The target was ribonuclease VapC, a member of the PIN-domain family of toxins found in toxin-antitoxin systems.

Target sequence: MNQNGNYLLHTNIVIGMLTGDTAIEEKMQNGNNLFLASPTVGELYYGAQKSNKVTENLHRTNVFVEEHTFLSCDLETAQWYGIIKERLRRKGRPIPNNDIWIAAIAMQHDLILVTRDAHFDEVESLQTERW

Starting design, a 74-residue minibinder: MIEERARELRRLFREYSRALRERYGDNISPQGKRLMSRVSKLLRKLDDGNDPEPETDIMEARLRLDQMRRLLEQ

This is the structural model for those sequences.
Amino acid sequence: MNQNGNYLLHTNIVIGMLTGDTAIEEKMQNGNNLFLASPTVGELYYGAQKSNKVTENLHRTNVFVEEHTFLSCDLETAQWYGIIKERLRRKGRPIPNNDIWIAAIAMQHDLILVTRDAHFDEVESLQTERW
Amino acid sequence: MIEERARELRRLFREYSRALRERYGDNISPQGKRLMSRVSKLLRKLDDGNDPEPETDIMEARLRLDQMRRLLEQ
Repeated sequence: MNQNGNYLLHTNIVIGMLTGDTAIEEKMQNGNNLFLASPTVGELYYGAQKSNKVTENLHRTNVFVEEHTFLSCDLETAQWYGIIKERLRRKGRPIPNNDIWIAAIAMQHDLILVTRDAHFDEVESLQTERW
Repeated sequence: MIEERARELRRLFREYSRALRERYGDNISPQGKRLMSRVSKLLRKLDDGNDPEPETDIMEARLRLDQMRRLLEQ
């Protein structure tokens, strides 16, 4: 029986993959489906653009993005964004706007968000894992 | 009115839940089970009359019902 997880990767997890974090590498080897959201990919490209080796790091980022499923924001994502942001505001627990977009993509596509950031614990009904 | 929209959502939920159970029986996916549970919780909040964010809950219920419909179209 094939039991593949569908995971959306937050920025620090991706950085861990690129720098050889062994706990993250183990999770990659379990046949899981890994997804990248446009806000996370935007952070990766910004890191490459401001780095000491722009050309090399852009190539590494391009290769990494091609190896995974990329998810962009659309109208449905924006509807989820509005729900999530209003609930966080009402409970007095705001999180950064990019994190709200990432959570919206995860809820839109029924993905498990992989993150080490506790901010996401405030997002009602969001599935999360810590790697 | 909130009440009319919640009634429409309940009708859709009963329709989609019945269809999922007829098609899949005990083999409804974990996603399907989570969707039905979440929509049921949202509808109970709307029925309670004390929901502090009824428009937000209605929007989520609509989005989740669309997800249930997409499972039926697979």

The site on VapC comprised the helical residues E76, Q79, W80, I83, E86, R87, R90, M107 and Q108, and the loop residues D110, E124, S125 and Q127. At the start, binder helix 3 lay across target W80 and I83, the loop before it met target R87 and R90, and helix 2 faced target D110, E124 and Q127.

All structures and outcomes here came from computation, and no affinity was measured. Each step made substitutions in the current lead, meaning the best design up to that point, and was compared with it.

## Step 1: positions 31 and 52

Q31->D/P52->Y was predicted to diminish binding. Binder Q31 had rested against target D110, so aspartate put one negative charge beside another. Y52 only grazed target R90, with which P52 had made a backbone hydrogen bond, and binder E53 lost its salt bridge to target R87. Either substitution could have been responsible, and the starting design remained the current lead.

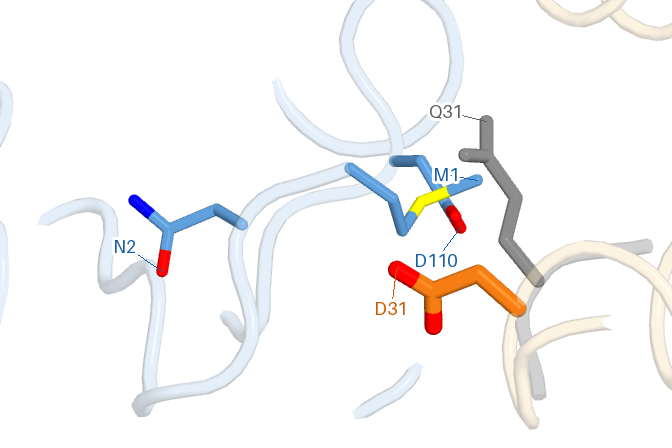
Q31->D near target M1, N2 and D110, with the old side chain in gray, the new one in orange and target residues in blue. In every panel, a dashed line is a polar contact in that particular model; the text follows the consensus of the predictions, so the two can differ.

## Step 2: positions 45 and 64

K45->R/R64->L was predicted to boost binding. Binder K45 had made no lasting contact, whereas R45 formed a salt bridge with target E124, despite lying near target R87. L64 gave up a hydrogen bond to target S125 but stayed against target W80, whose aromatic ring suits a nonpolar partner. Binder R38 gained a hydrogen bond to that serine, and binder E60 gained contact with target I83. The credit could not be divided, and both substitutions entered the current lead.

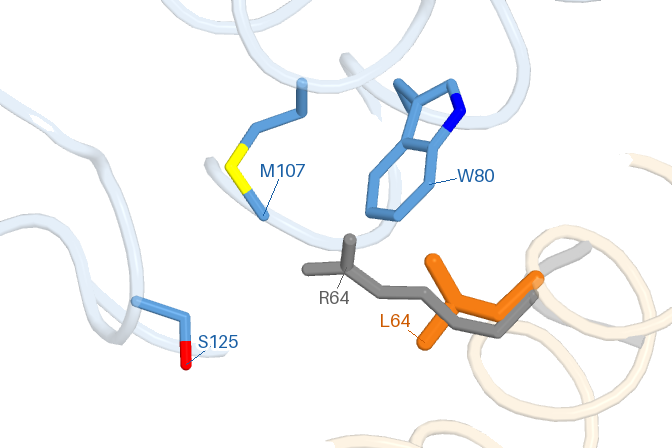
R64->L with target W80, M107 and S125.

## Step 3: positions 59 and 60

M59->L/E60->V was predicted to be strongly deleterious. In the current lead, binder M59 lay on target I83, while binder E60 touched target W80 and I83 and paired with target R87. Valine could not supply that salt bridge, a plausible cost, but the variant could not be placed reliably on the target, leaving its contacts unknown. It was dropped.

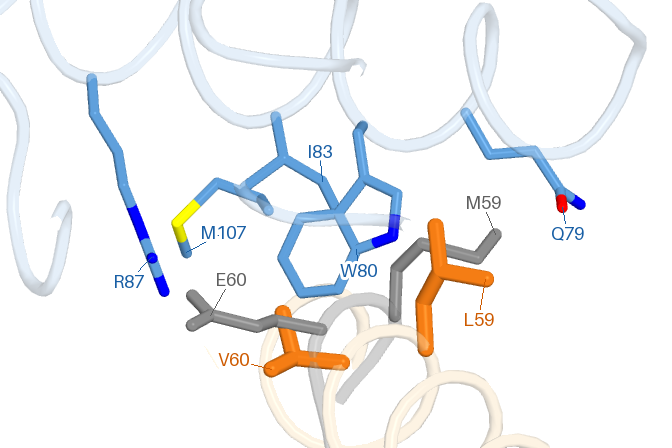
M59->L/E60->V with target Q79, W80, I83, R87 and M107.

## Step 4: positions 32 and 53

The pair G32->A/E53->L was predicted to be beneficial. Binder E53 had formed salt bridges with target R87 and R90; leucine lost these but packed against both arginines and target E86. Charged side chains have hydrocarbon stems, which may explain the fit. Position 32 made no persistent contact in either form, though alanine may have steadied helix 2. Both substitutions were carried forward.

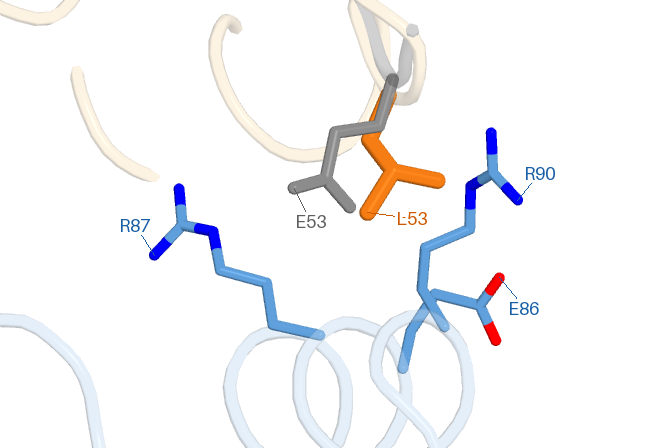
E53->L beside target E86, R87 and R90.

## Step 5: positions 56 and 63

T56->E/L63->K was predicted to diminish binding sharply. Binder T56 had sat against target I83 and R87, and binder L63 against target E76, Q79 and W80. No dependable model of the new complex emerged, so the cost of bringing charges onto this partly nonpolar surface was only an inference. The current lead stood.

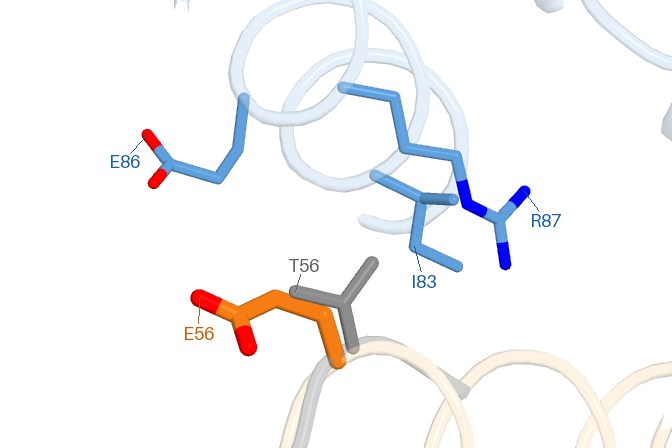
T56->E near target I83, E86 and R87, with the variant superimposed on the earlier design's pose.

## Step 6: positions 1 and 31

M1->S/Q31->E was predicted to be neutral. Binder position 1 had no regular target partner before or after. E31 still leaned on target D110, now with like charges close together, and binder R34 lost its hydrogen bond to target Q127. These changes were apparently tolerated, but neither substitution was kept.

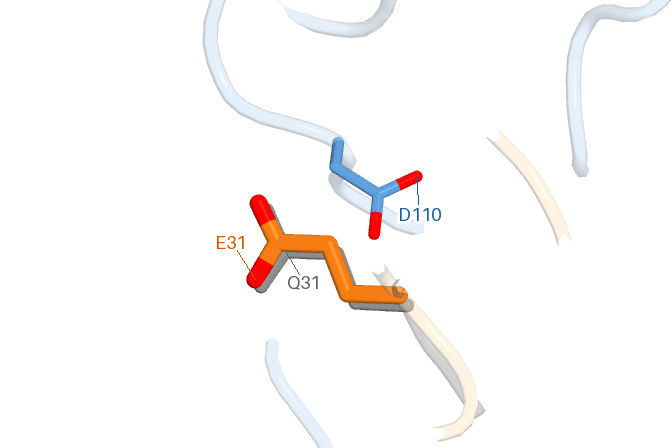
Q31->E next to target D110.

## Step 7: positions 63 and 67

Together, L63->F/Q67->A were predicted to be deleterious. F63 retained leucine's partners and added target I83, while A67 lost glutamine's hydrogen bond to the backbone of target Q108. Binder E60 also left target I83, and binder R70 lost its salt bridge to target E76. The larger ring may have crowded its neighbors, or the missing hydrogen bond may have mattered. The pair was discarded.

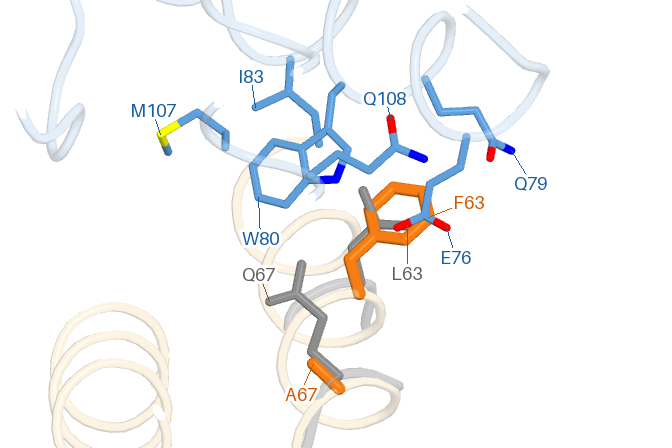
L63->F/Q67->A among target E76, Q79, W80, I83, M107 and Q108.

## Step 8: positions 34 and 45

R34->E/R45->G was predicted to diminish binding greatly. Binder R34 had paired with target D110 and hydrogen-bonded to target Q127, and binder R45 had paired with target E124. Neither replacement held on to the target, and binder Q31, R38 and E60 also lost packing. Removing positive charge opposite the acidic loops was a likely cause, and both arginines stayed.

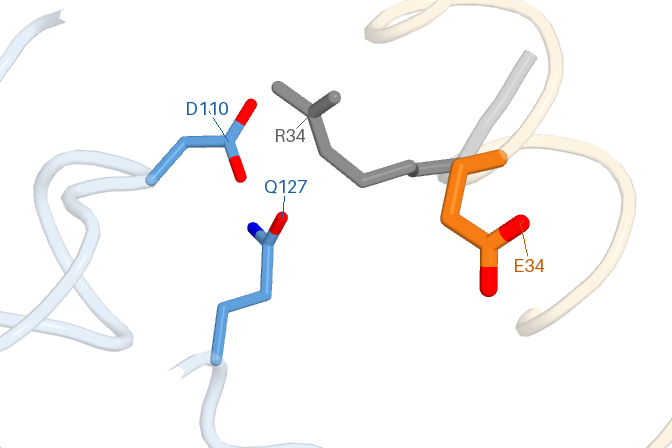
R34->E with target D110 and Q127.

## Step 9: positions 64 and 67

L64->Q/Q67->R was predicted to leave binding about unchanged. Q64 remained on target W80. R67 preserved the hydrogen bond to the backbone of target Q108 and added a salt bridge to target D110. Meanwhile, binder R70 lost its bridge to target E76 and binder E60 its contact with target I83, so gains and losses may have canceled. The current lead was retained.

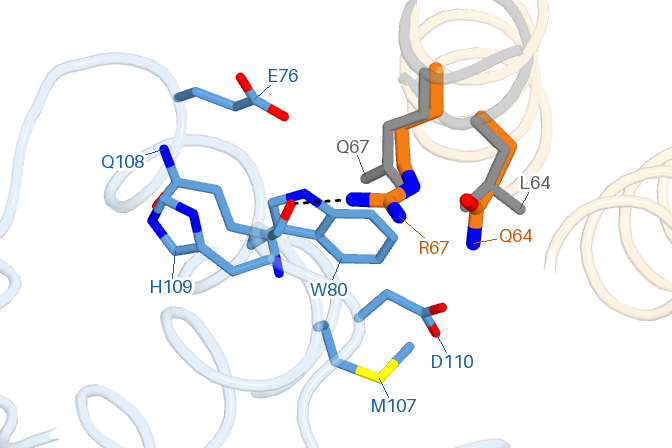
L64->Q/Q67->R with target E76, W80, M107, Q108, H109 and D110.

## Step 10: positions 56 and 67

The combination T56->W/Q67->S was predicted to be highly deleterious. W56 kept target I83 but exchanged target R87 for G82 and E86, and binder L53 lost its contact with that glutamate. The short S67 no longer bonded to the backbone of target Q108. Binder R34 and R38 lost contacts too, suggesting that the bulky indole, the shortened side chain or both had unsettled the interface. Neither was adopted.

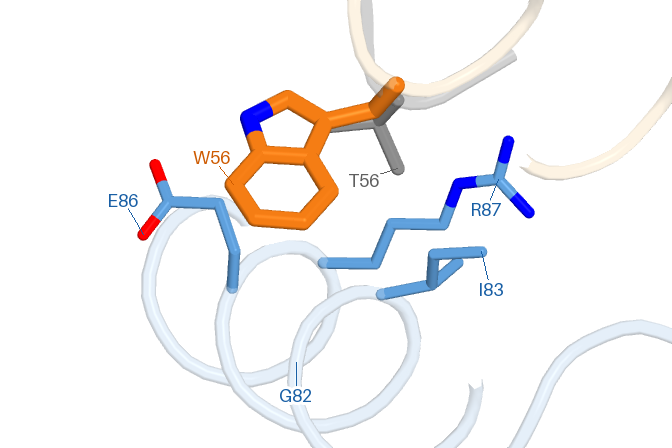
T56->W against target G82, I83, E86 and R87.

## Step 11: positions 30 and 38

P30->L/R38->H was predicted to diminish binding. Binder R38 had made a salt bridge with target E124 and a hydrogen bond with target S125. Histidine, shorter and mostly uncharged, merely brushed target M107 and S125. A new bridge from binder K41 to target E124 apparently did not compensate. Position 30 went from no stable contact to a faint one with target Q3. The variant was set aside.

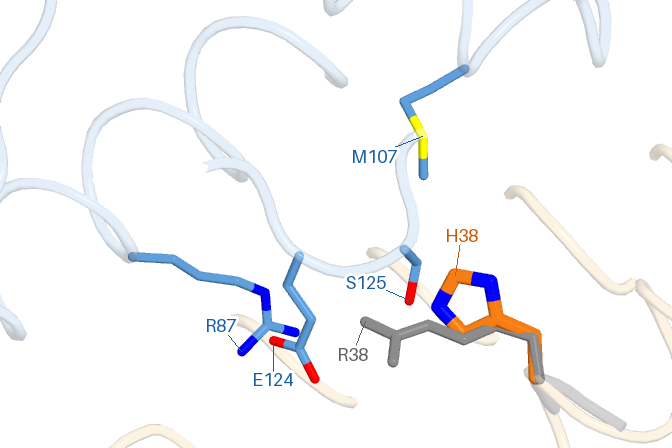
R38->H near target R87, M107, E124 and S125.

## Step 12: positions 34 and 42

R34->W/L42->F was predicted to be severely deleterious. Tryptophan could not reproduce the salt bridge from binder R34 to target D110, and phenylalanine added bulk where binder L42 had scarcely reached target R87. The variant's position on the target was too uncertain to check either explanation, and the current lead was unchanged.

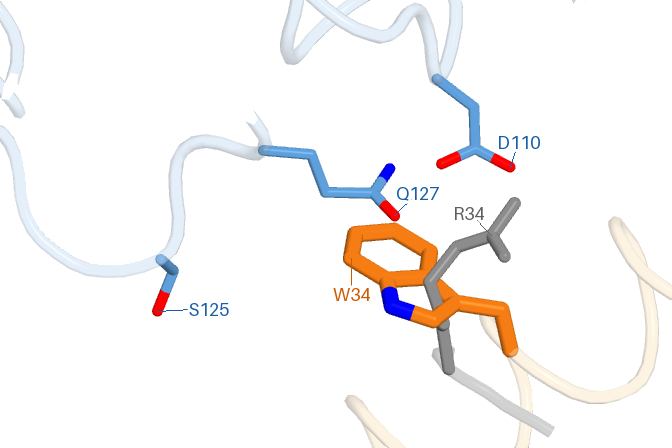
R34->W with target D110, S125 and Q127.

## Step 13: positions 34 and 42

R34->N/L42->E was predicted to diminish binding markedly. N34 kept only glancing contact with target D110 and Q127, the arginine's former partners. E42 gained a salt bridge to target R87, but binder R38 lost its hold on target E124, which paired with binder K41 instead. The new bridges seemingly could not replace the arginine contacts, and the pair was dropped.

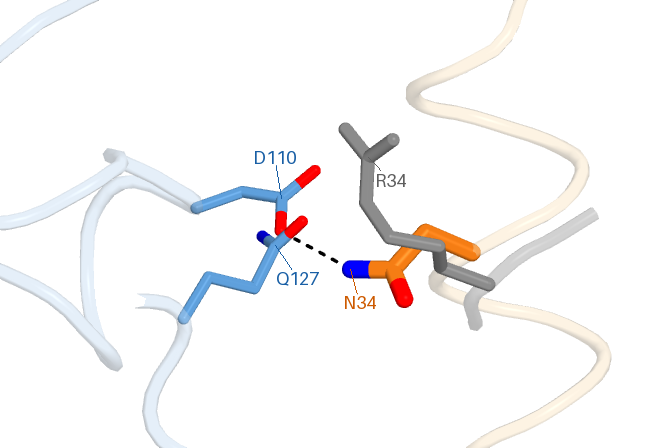
R34->N beside target D110 and Q127.

## Step 14: positions 45 and 53

The substitutions R45->Y/L53->F were predicted to be strongly deleterious. Y45 lost the salt bridge to target E124 and found no steady partner. F53 packed only against target R90, where leucine had also covered target E86 and R87, so a rigid ring may have fitted this spot less well. Binder T56 gained a hydrogen bond to target R90, but binder R38 and E60 lost packing. Neither substitution was kept.

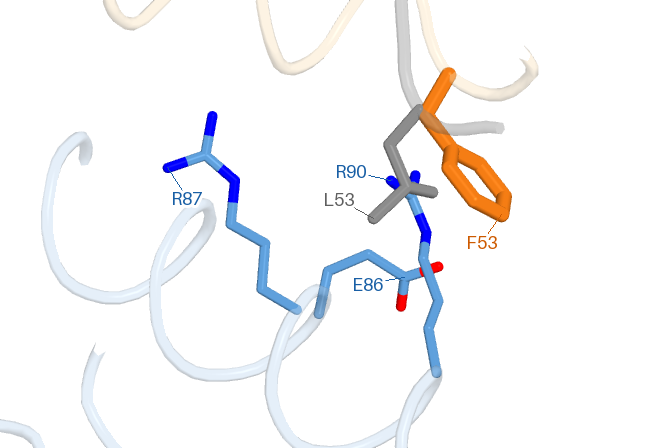
L53->F with target E86, R87 and R90.

## Step 15: positions 56 and 63

T56->I/L63->T was predicted to diminish binding by a wide margin. I56 kept threonine's partners and added target E86, which binder L53 ceased to touch. T63 held target W80 but lost target E76 and Q79. The smaller, more polar side chain probably covered this surface poorly, although I56 could have contributed. The current lead stayed in place.

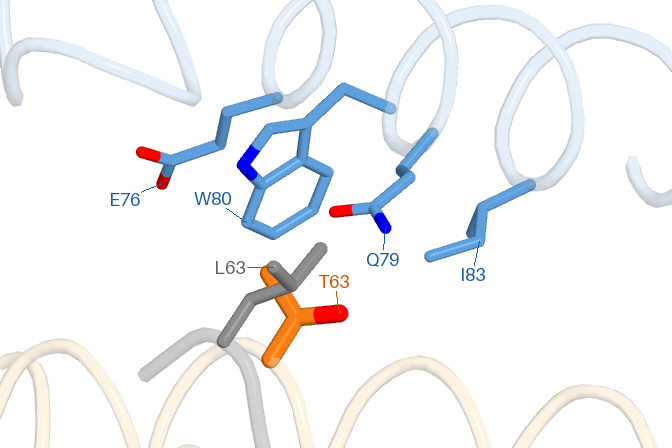
L63->T near target E76, Q79, W80 and I83.

## Step 16: positions 31 and 70

Q31->Y/R70->K was predicted to be neutral. Tyrosine rested on target D110 as glutamine had, while K70 hardly reached target E76, the former salt-bridge partner. Hydrogen bonds from binder R34 to target Q127 and from binder Q67 to target Q108 also disappeared. The contacts did not explain why this cost so little. The variant was not carried forward.

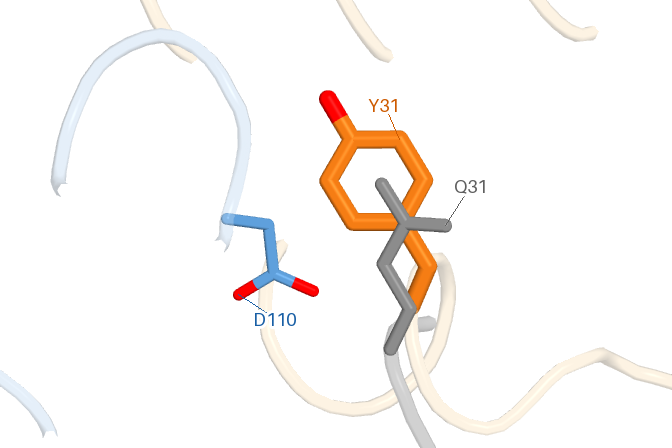
Q31->Y against target D110.

## Step 17: positions 38 and 63

The pair R38->H/L63->M was predicted to be deleterious. H38 touched target S125 but lacked arginine's hydrogen bond to it and salt bridge to target E124, which binder K41 again engaged. M63 kept target Q79 and W80 but lost target E76. The resemblance to step 11 pointed toward the histidine, though neither step isolated it. Both substitutions were discarded.

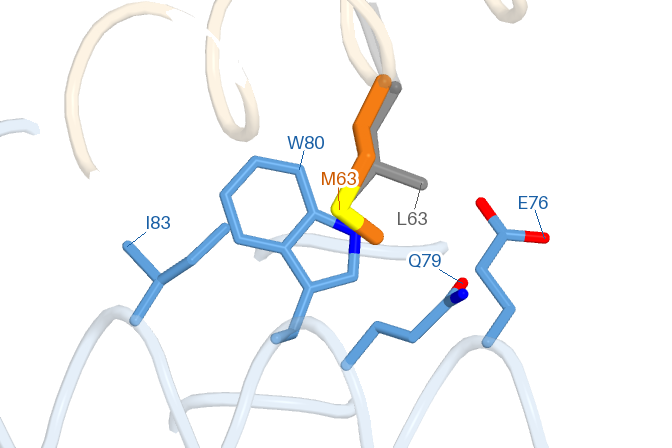
L63->M with target E76, Q79, W80 and I83.

## Step 18: positions 38 and 42

R38->E/L42->F was predicted to diminish binding drastically. The charge that had paired with target E124 was reversed, and binder position 42, previously just in reach of target R87, was enlarged. Repulsion between the glutamates was plausible, but no trustworthy bound arrangement was found. Step 12 also contained F42 and ended the same way, so the ring may have shared the blame. The current lead was kept.

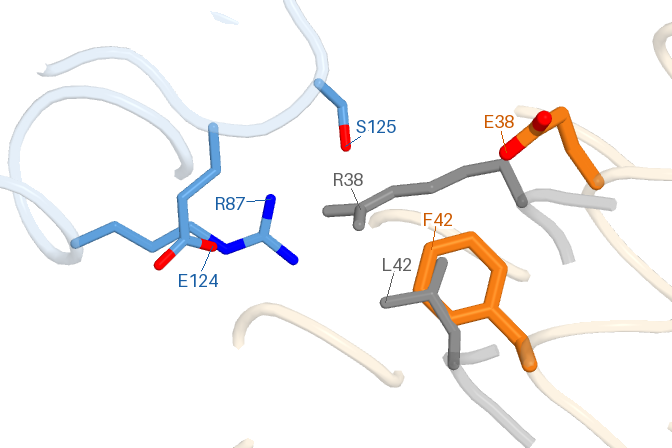
R38->E/L42->F with target R87, E124 and S125.

## Step 19: positions 13 and 59

F13->H/M59->L was predicted to have little effect on binding. Binder position 13, in helix 1, made no sustained target contact in either form, and L59 lay on target I83 as methionine had. This tolerance suggested that E60->V had been the main problem in step 3, although the surrounding sequence differed. The pair was not adopted.

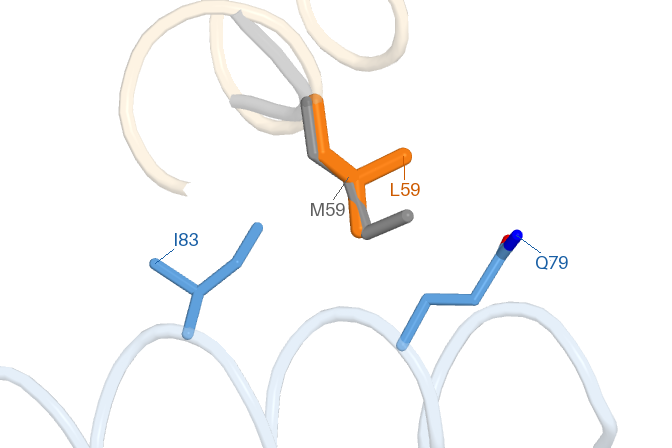
M59->L beside target Q79 and I83.

## The resulting design

The best design came from step 4 and carried G32->A/K45->R/E53->L/R64->L. It was predicted to bind far better than the starting design, and its interface was modelled with confidence.

Final sequence: MIEERARELRRLFREYSRALRERYGDNISPQAKRLMSRVSKLLRRLDDGNDPLPETDIMEARLLLDQMRRLLEQ

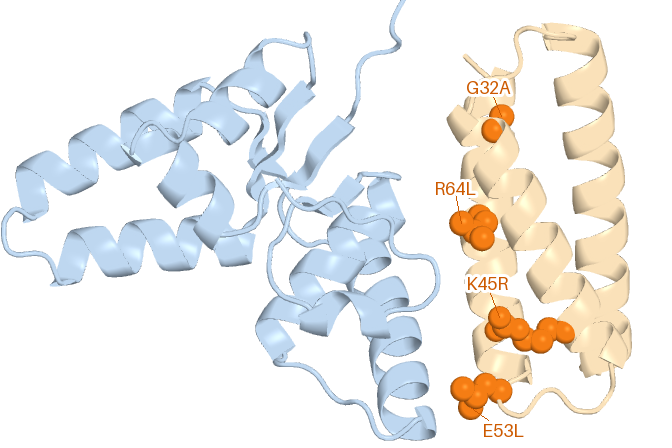
The whole final complex, with the target in pale blue, the binder in pale orange and side chains that differ from the start as orange spheres.

## What the target favors

Because substitutions came in pairs, preferences at single positions remained inferences. On binder helix 2, the predictions favored long, positive side chains facing the acidic loops: R34 for target D110 and Q127, R38 for target E124 and S125, and R45 for target E124. In the binder loop, they favored leucine at 53 against target E86, R87 and R90.

On binder helix 3, they favored medium-sized nonpolar residues around target W80 and I83, namely methionine or leucine at 59 and leucine at 63 and 64. Alongside these sat a compact T56, the acids D57 and E60 paired with target R87, and a hydrogen-bond donor at 67 long enough to reach the backbone of target Q108. Binder positions 31, 64 and 70 tolerated some variation.

The predictions argued against replacing the arginines at binder positions 34, 38 and 45, exchanging E60 for valine, or shortening residue 67. Variants with an aromatic ring at 42, 53, 56 or 63 also fared poorly, as did every variant that altered T56 or L63.